Side-chain replacements in a minibinder for a Hymenobacter immunity protein

The starting design is a 65-residue minibinder that rests two loops and two helices against its target, immunity protein 35 of a polymorphic toxin system from Hymenobacter. All structures and effects on binding described here come from computation, not from experiments.

Target sequence: MTLHDASALAQAHLQEANRTGLTPDDYEYVLSEPVEYAHCYYFDYQLCHRFGLPESQWEIFAGAPGFAVNRQTGEVSVVSWGELPQLPQQSAIWQHSRQRAAELARTPLSLATLRRYLPLPLPELAAFYQQLRQPEMQQKQREAALLAQLLLAAGIQV

Starting design: SSRRLVAYISRDEALEALDVLQRAADARQRLPYSENRLEAIKHVFSGDPEIASRAESILEKIRSQ

Here is the predicted structure of the unmutated complex.
């Protein structure tokens, strides 16, 4: 998913929040500068005065964090204070898992190699290995399957 | 200046935010919009010296990194 697509979903989320009337009088949520992570784009909840009041005269607000647009699914989710520190941690796991999946998808596969990275019981690992070797499976499909397994091994729900 | 200060969060929620931001600063972990959040908390809770001084202290730490 592109930044442009994620920004459109973020704008739609903010438009719905503005429609519900939960903002302070004369203020609206506006699209913030996104923070890019490997798995999501994070947007802060930022308020702007609707009627041209100079920014030096605006009220100062202290509110909850923001929301994230999932780069895989487009799902928008509110981010709690407890979840906020998890974003960079999850991003690092996603980044490393993508690099590993791409490397594995480019090289000749062996069961021994998969066993080093995937803590699956041997019957499941062997079945996965045979799936990856099917002649109809393209390199992109192998990479996606490997990534899903690497993320699950790291405790990330796909 | 006559800027009106509005708290969308409770004092307890501000303390939770400060705890999270302090732990991140101690670990040298960058969190999104940390400086903006600390500035807002400092201003909105300026009548609470404990909160305001903690926010300022965390700000100084982040800016020195």
């Amino acid at each position: 998913m592109t930044l442009h697509d994620a920004s459109a979903l973020a704008q739609a989320h903010l438009q719905e929040a503005n429609r519900t009337g939960l903002t302070p009088d004369d203020y609206e949520y506006v699209l913030s500068e996104p923070v890019e992570y490997a798995h999501c784009y994070y947007f802060d909840y930022q308020l702007c005065h609707r009627f041209g009041l100079p920014e030096s005269q605006w009220e100062i607000f202290a509110g909850a964090p923001g929301f994230a647009v999932n780069r895989q699914t487009g799902e928008v989710s509110v981010v709690s204070w407890g979840e906020l520190p998890q974003l960079p941690q999850q991003s690092a796991i996603w980044q490393h898992s993508r690099q590993r999946a791409a490397e594995l998808a480019r090289t000749p596969l062996s069961l021994a190699t998969l066993r080093r990275y995937l803590p699956l019981p041997l019957p499941e690992l062997a079945a996965f290995y045979q799936q990856l070797r099917q002649p109809e499976m393209q390199q992109k499909q192998r990479e996606a399957a490997l990534l899903a397994q690497l993320l699950l091994a790291a405790g990330i729900q796909v | 200046s006559s800027r009106r200060l509005v708290a969308y969060i409770s004092r307890d929620e501000a303390l939770e935010a400060l705890d999270v931001l302090q732990r991140a600063a101690d670990a040298r972990q960058r969190l999104p919009y940390s400086e903006n959040r600390l500035e807002a908390i400092k201003h909105v809770f300026s009548g609470d010296p404990e909160i305001a001084s903690r926010a300022e202290s965390i700000l100084e730490k982040i800016r020195s990194q």

The binder's N-terminal loop runs alongside target E59 to G63, with backbone hydrogen bonds to I60 and A62 and a salt bridge from binder R4 to target E59. Its first helix covers target W81, the following loop lies over target Y42, L84 and P85, and its second helix meets target D44, I60 and A62. Each candidate is made from, and compared with, the reference: the best design so far, initially the starting one.

1. What do Y8→F and E13→I do together? Binder Y8, in the N-terminal loop, lies against target P24, L47 and F61 and shares a backbone hydrogen bond with A62; binder E13, in the first helix, has no lasting contact. Result: Predicted affinity decreases sharply. The binder shifts, F8 keeps only target P24 and F61, I13 grazes target W81, and the R4 salt bridge is lost. The missing hydroxyl cannot be singled out as the cause.

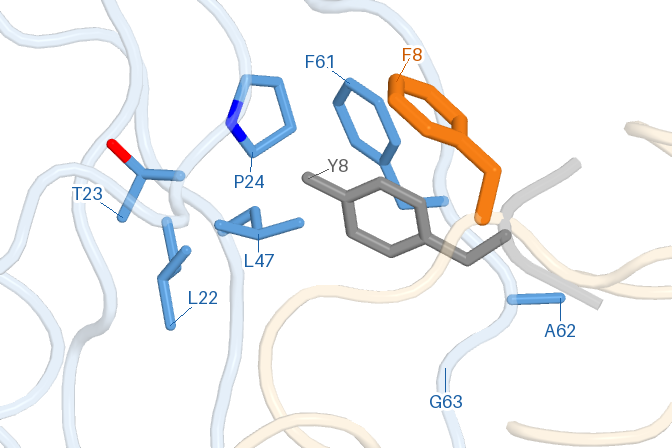
Y8→F near target P24, L47 and F61, with the old side chain gray, the new one orange and target residues blue. Dashes in these pictures mark polar contacts in a single prediction; the text goes by what most predictions agree on, which may be fewer bonds.

2. What happens with V44→A? This second-helix valine touches target I60 and A62. Result: Predicted affinity is essentially unchanged, and the reference stays. A44 makes no consistent contact, while binder R37 gains a hydrogen bond to the backbone of target F61. Either the valine contributes little or the new bond offsets its loss.

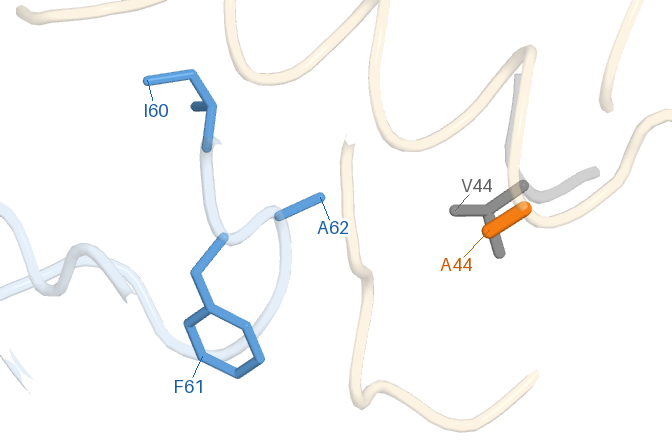
V44→A beside target I60, F61 and A62.

3. How does the binder respond to L5→N with P32→D? Binder L5 contacts target I60, and binder P32, in the loop between the helices, sits against target V35, Y42 and L84. Result: The pair is expected to reduce affinity greatly. The binder cannot be placed reliably, so its new contacts are unknown. Putting polar groups at two largely nonpolar contacts is a plausible cause.

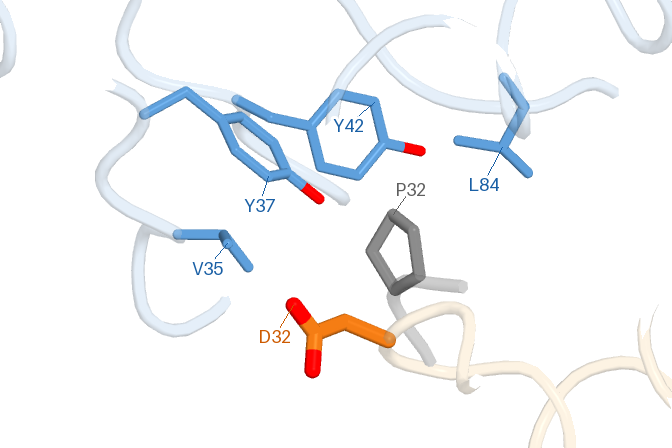
P32→D with target V35, Y42 and L84.

4. What does E13→V do alone? The binder's glutamate has no regular partner on the target. Result: There is a large decrease in predicted affinity. V13 brushes target W81 and the binder moves, bringing its L5 onto target Y29 but parting its R3 and R4 from target I60 and E59. The contacts at position 13 do not explain this, though both valine and the earlier isoleucine are β-branched and may unsettle the helix.

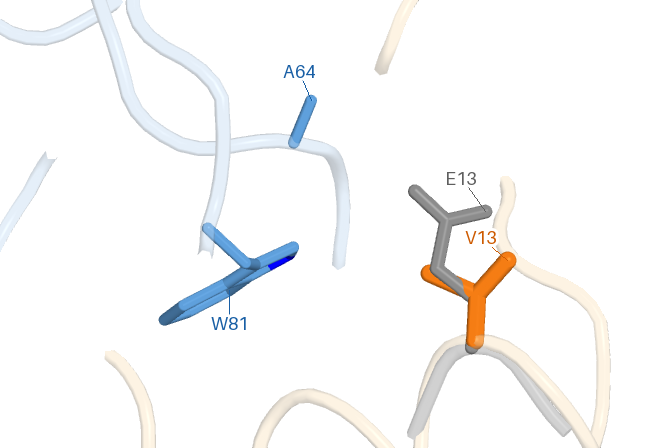
E13→V near target A64 and W81.

5. What follows from P32→F plus R37→M? Binder P32 rests on target V35, Y42 and L84. Binder R37, in the second helix, forms a salt bridge with target D44, hydrogen-bonds to Y42 and touches P65 and W81. Result: Predicted affinity decreases steeply. No dependable binding arrangement emerges. Methionine cannot pair with a carboxylate as arginine does, and phenylalanine lacks proline's backbone restraint, so either may contribute.

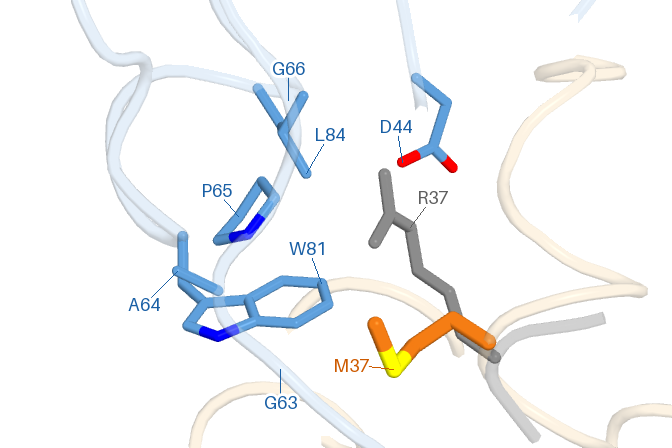
R37→M among target D44, P65 and W81.

6. How do A7→R and V44→M fare? Binder A7, in the N-terminal loop, only skims target A62, while binder V44 contacts target I60 and A62. Result: These replacements are expected to reduce affinity. In a shifted arrangement, R7 meets target P24 and makes a backbone hydrogen bond with G63, M44 retains only target A62, and binder L5 reaches target H13, Y29 and Y45. The gains apparently fail to offset the losses, which include the R4 salt bridge.

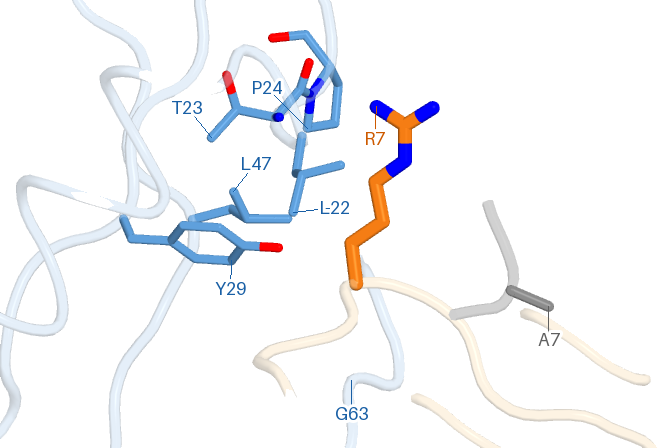
A7→R near target P24 and G63, with the old binder superimposed on the new pose.

7. What about two tryptophans, R4→W and Y8→W? Binder R4 pairs with target E59 and binder Y8 lies against target P24, L47 and F61; both also hydrogen-bond to the target backbone. Result: Predicted affinity decreases. The binder moves, both backbone bonds disappear, and W4 and W8 make only glancing contact with target W58 and F61, respectively. The rings may be too bulky for the loop to lie close.

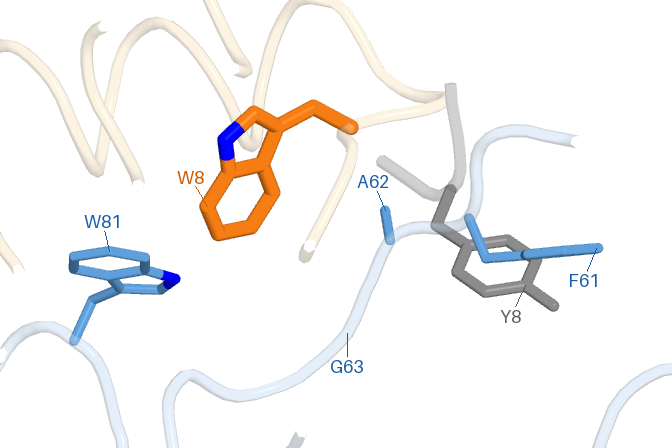
Y8→W near target F61, A62 and G63, with the old binder overlaid on the new pose.

8. What is the effect of P32→L by itself? The binder's proline contacts target V35, Y42 and L84. Result: Leucine is expected to reduce affinity substantially. It touches target V35 and D44 but leaves Y42 and L84, and the displaced binder loses its R4 salt bridge. Since leucine is also nonpolar, proline's compact shape or rigidity probably matters more than hydrophobicity alone.

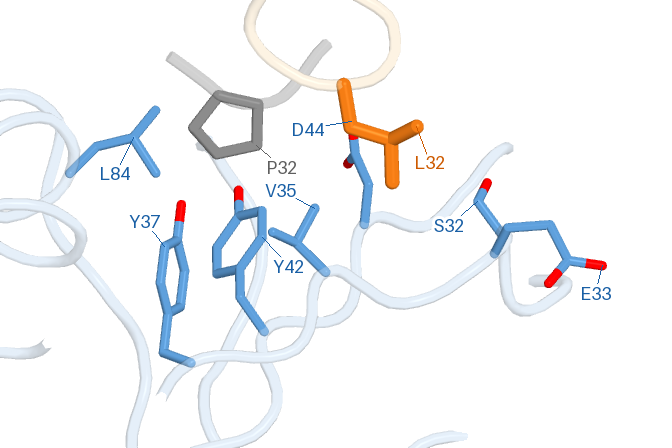
P32→L with target V35, Y42, D44 and L84.

9. What comes of A17→E? This first-helix alanine lies against target W81. Result: A large decrease in predicted affinity follows. The binder's position becomes uncertain. A methyl group likely lets the helix approach the indole ring closely, whereas glutamate needs more room and is costly to shield from water.

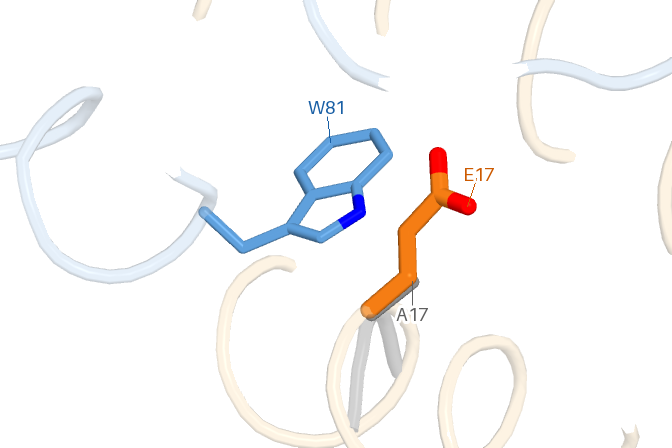
A17→E beside target W81.

10. How does I9→Q combine with A40→F? Binder I9, in the N-terminal loop, touches target G63, and binder A40, in the second helix, touches target A62. Result: Predicted affinity decreases greatly. The modelled complex is too uncertain to show contacts. Phenylalanine may crowd the target loop, or glutamine may weaken nonpolar packing; this candidate cannot separate the two.

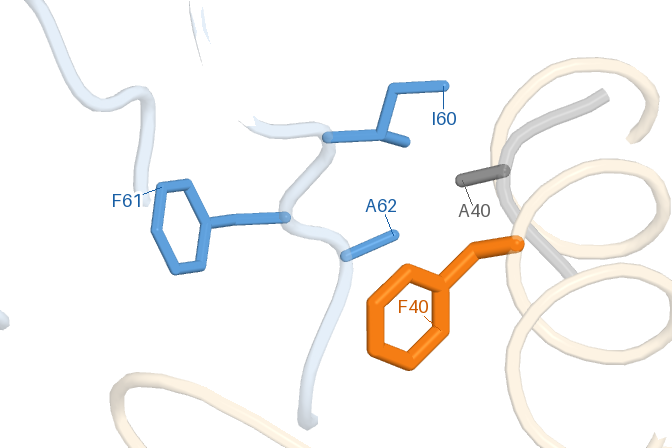
A40→F next to target I60, F61 and A62.

11. What do R3→N and V6→R do to the N-terminal loop? Binder R3 hydrogen-bonds to the backbone of target E55, S56 and W58 and touches I60. Binder V6 contacts target E59 and F61, with backbone hydrogen bonds to I60 and A62. Result: Predicted affinity increases greatly, and this candidate becomes the reference. R6 lies against target A64, and its backbone hydrogen-bonds to target A64 and Y45, while N3 lightly touches target H13, S77 and V78. Binder L5 now packs against target A17 and Y29, its backbone hydrogen-bonding to Y29. This new seating of the loop probably outweighs the lost R4 salt bridge, though neither replacement can be credited alone.

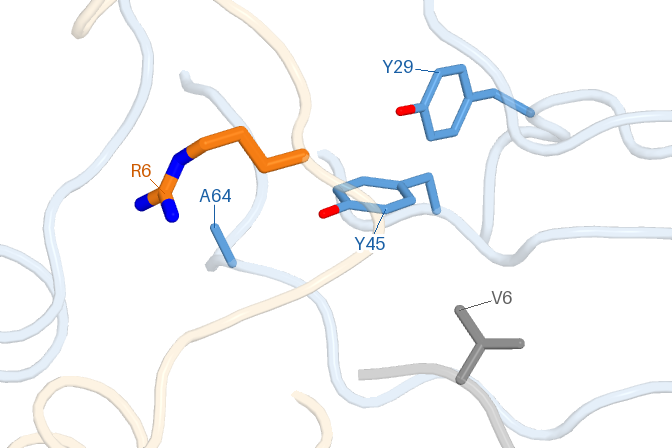
V6→R near target Y29, Y45 and A64, with the old binder superimposed on the new pose.

12. With N3 and R6 in place, what does Y33→E change? Binder Y33, between the helices, contacts target S32 and D44 and hydrogen-bonds to the backbone of target E33. Result: Predicted affinity holds about level, and tyrosine is retained. The new glutamate keeps only the contact with target D44, suggesting that the ring and its hydrogen bond add little.

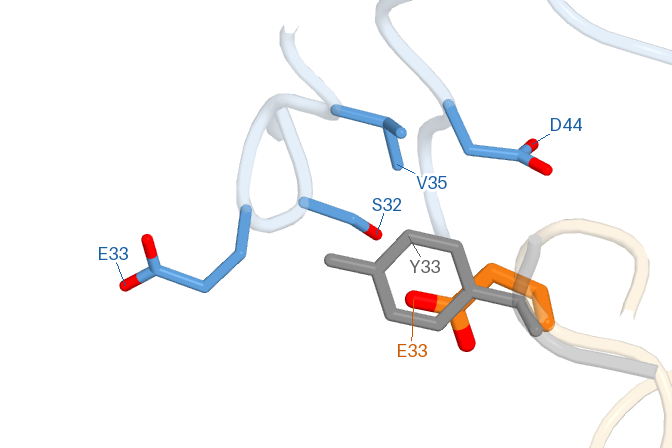
Binder Y33→E with target S32, E33, V35 and D44.

13. How does R37→H compare? In the reference, binder R37 forms a salt bridge with target D44 and leans on W81. Result: Histidine is expected to enhance affinity, and it joins the reference. H37 hydrogen-bonds to target D44 and still touches W81. Binder L21 and Y33 gain contacts with target W81 and V35, respectively, although binder R6 loses its backbone bond to target A64. The shorter side chain may allow closer packing while still giving the aspartate a partner.

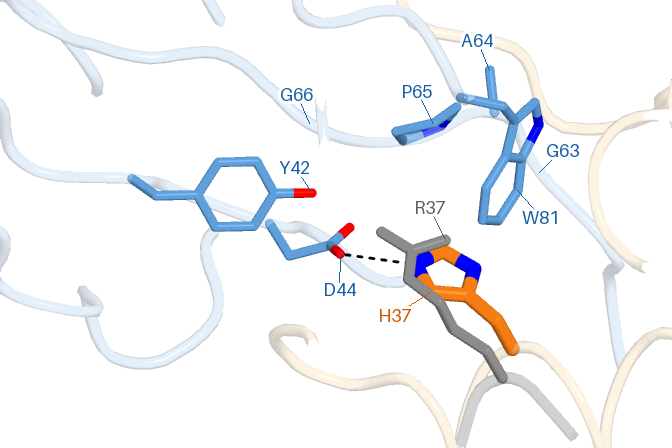
R37→H among target Y42, D44 and W81.

14. What does an extra carbon do in V20→I? This first-helix valine rests on target W81 and P85. Result: No appreciable change in affinity is predicted, so valine stays. I20 keeps both contacts and adds target G82. The site seems to have room for the larger residue without rewarding it.

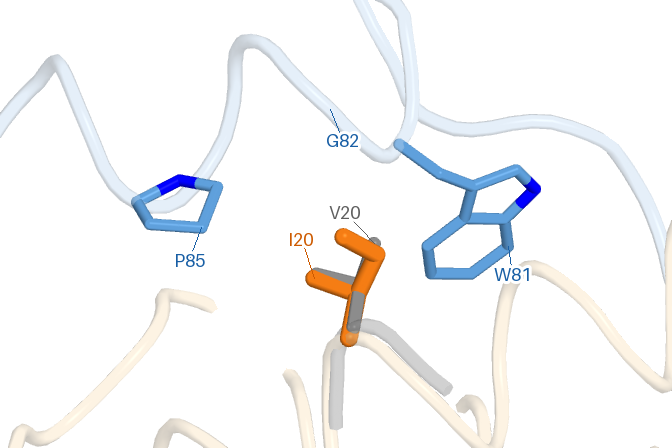
V20→I beside target W81, G82 and P85.

15. What happens when L21→R accompanies I41→L? Binder L21, in the first helix, contacts target W81; binder I41, in the second, just reaches target A62. Result: Predicted affinity decreases sharply. L41 settles against target A62, but R21 only grazes target W81 and L84. Binder I9 loses its backbone bond to target A62, and binder Q29 and L31 part from target P88 and L84. A charge beside this nonpolar patch may be responsible, but it is not tested alone.

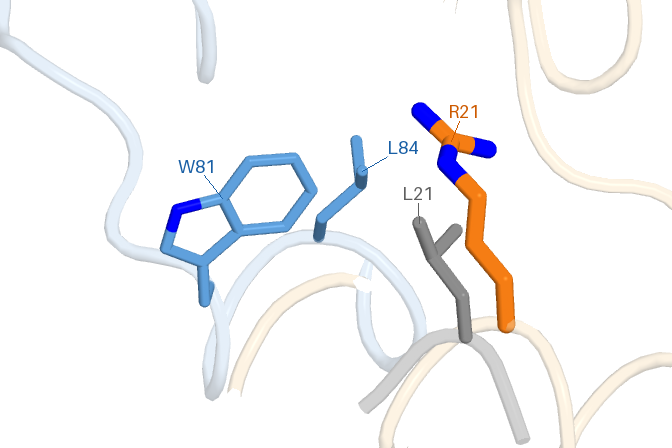
L21→R near target W81 and L84.

16. How do L31→W and P32→M affect the loop between the helices? Binder L31 touches target L84 and P85, and binder P32 touches target Y42 and L84. Result: Together they are expected to reduce affinity greatly. W31 contacts target Y42, W81 and L84, while M32 merely skims target E33, P34 and V35. Binder Q29 loses its hydrogen bond to target P85 and its packing against P85 and P88, which suggests that the larger residues reshape the loop.

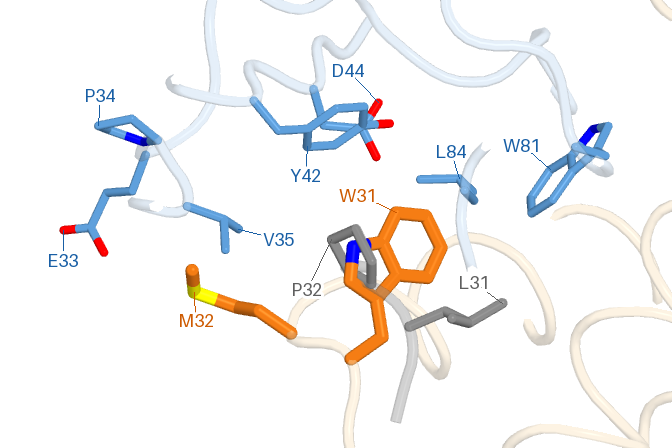
L31→W and P32→M with target V35, Y42, W81 and L84.

The best design overall is candidate 13, which carries R3→N, V6→R and R37→H. Its predicted affinity is far above that of the starting design, and its interface is modelled with confidence.

Final design: SSNRLRAYISRDEALEALDVLQRAADARQRLPYSENHLEAIKHVFSGDPEIASRAESILEKIRSQ

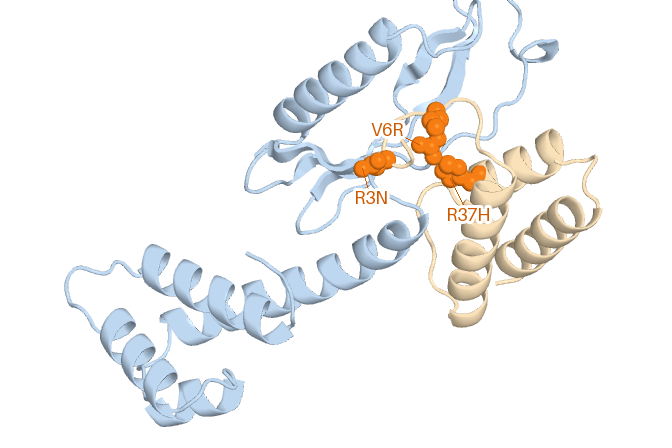
The final complex, with the target pale blue, the binder pale orange and the side chains from R3→N, V6→R and R37→H as orange spheres.

What does this target want from a binder? The predictions favor an N-terminal loop that sets hydrophobic L5 among target L14, A17, Y29, Y45 and F67, while the backbones of binder residues 6, 7 and 9 hydrogen-bond to target Y45, Y29 and A62. This arrangement comes with N3 and R6, tested only as a pair. Around target W81, L84 and P85, they favor a small residue at binder position 17, aliphatic residues at 20, 21 and 31, and proline at 32. At binder position 37, histidine is preferred over arginine as a partner for target D44.

The binder tolerates I20, E33 and A44 individually, with no predicted gain. The predictions argue most directly against valine at 13, glutamate at 17 and giving up proline at 32. Less certainly, since the evidence comes from paired replacements, they discourage a charge at 21 and bulkier aromatic residues at 4, 8, 31 and 40.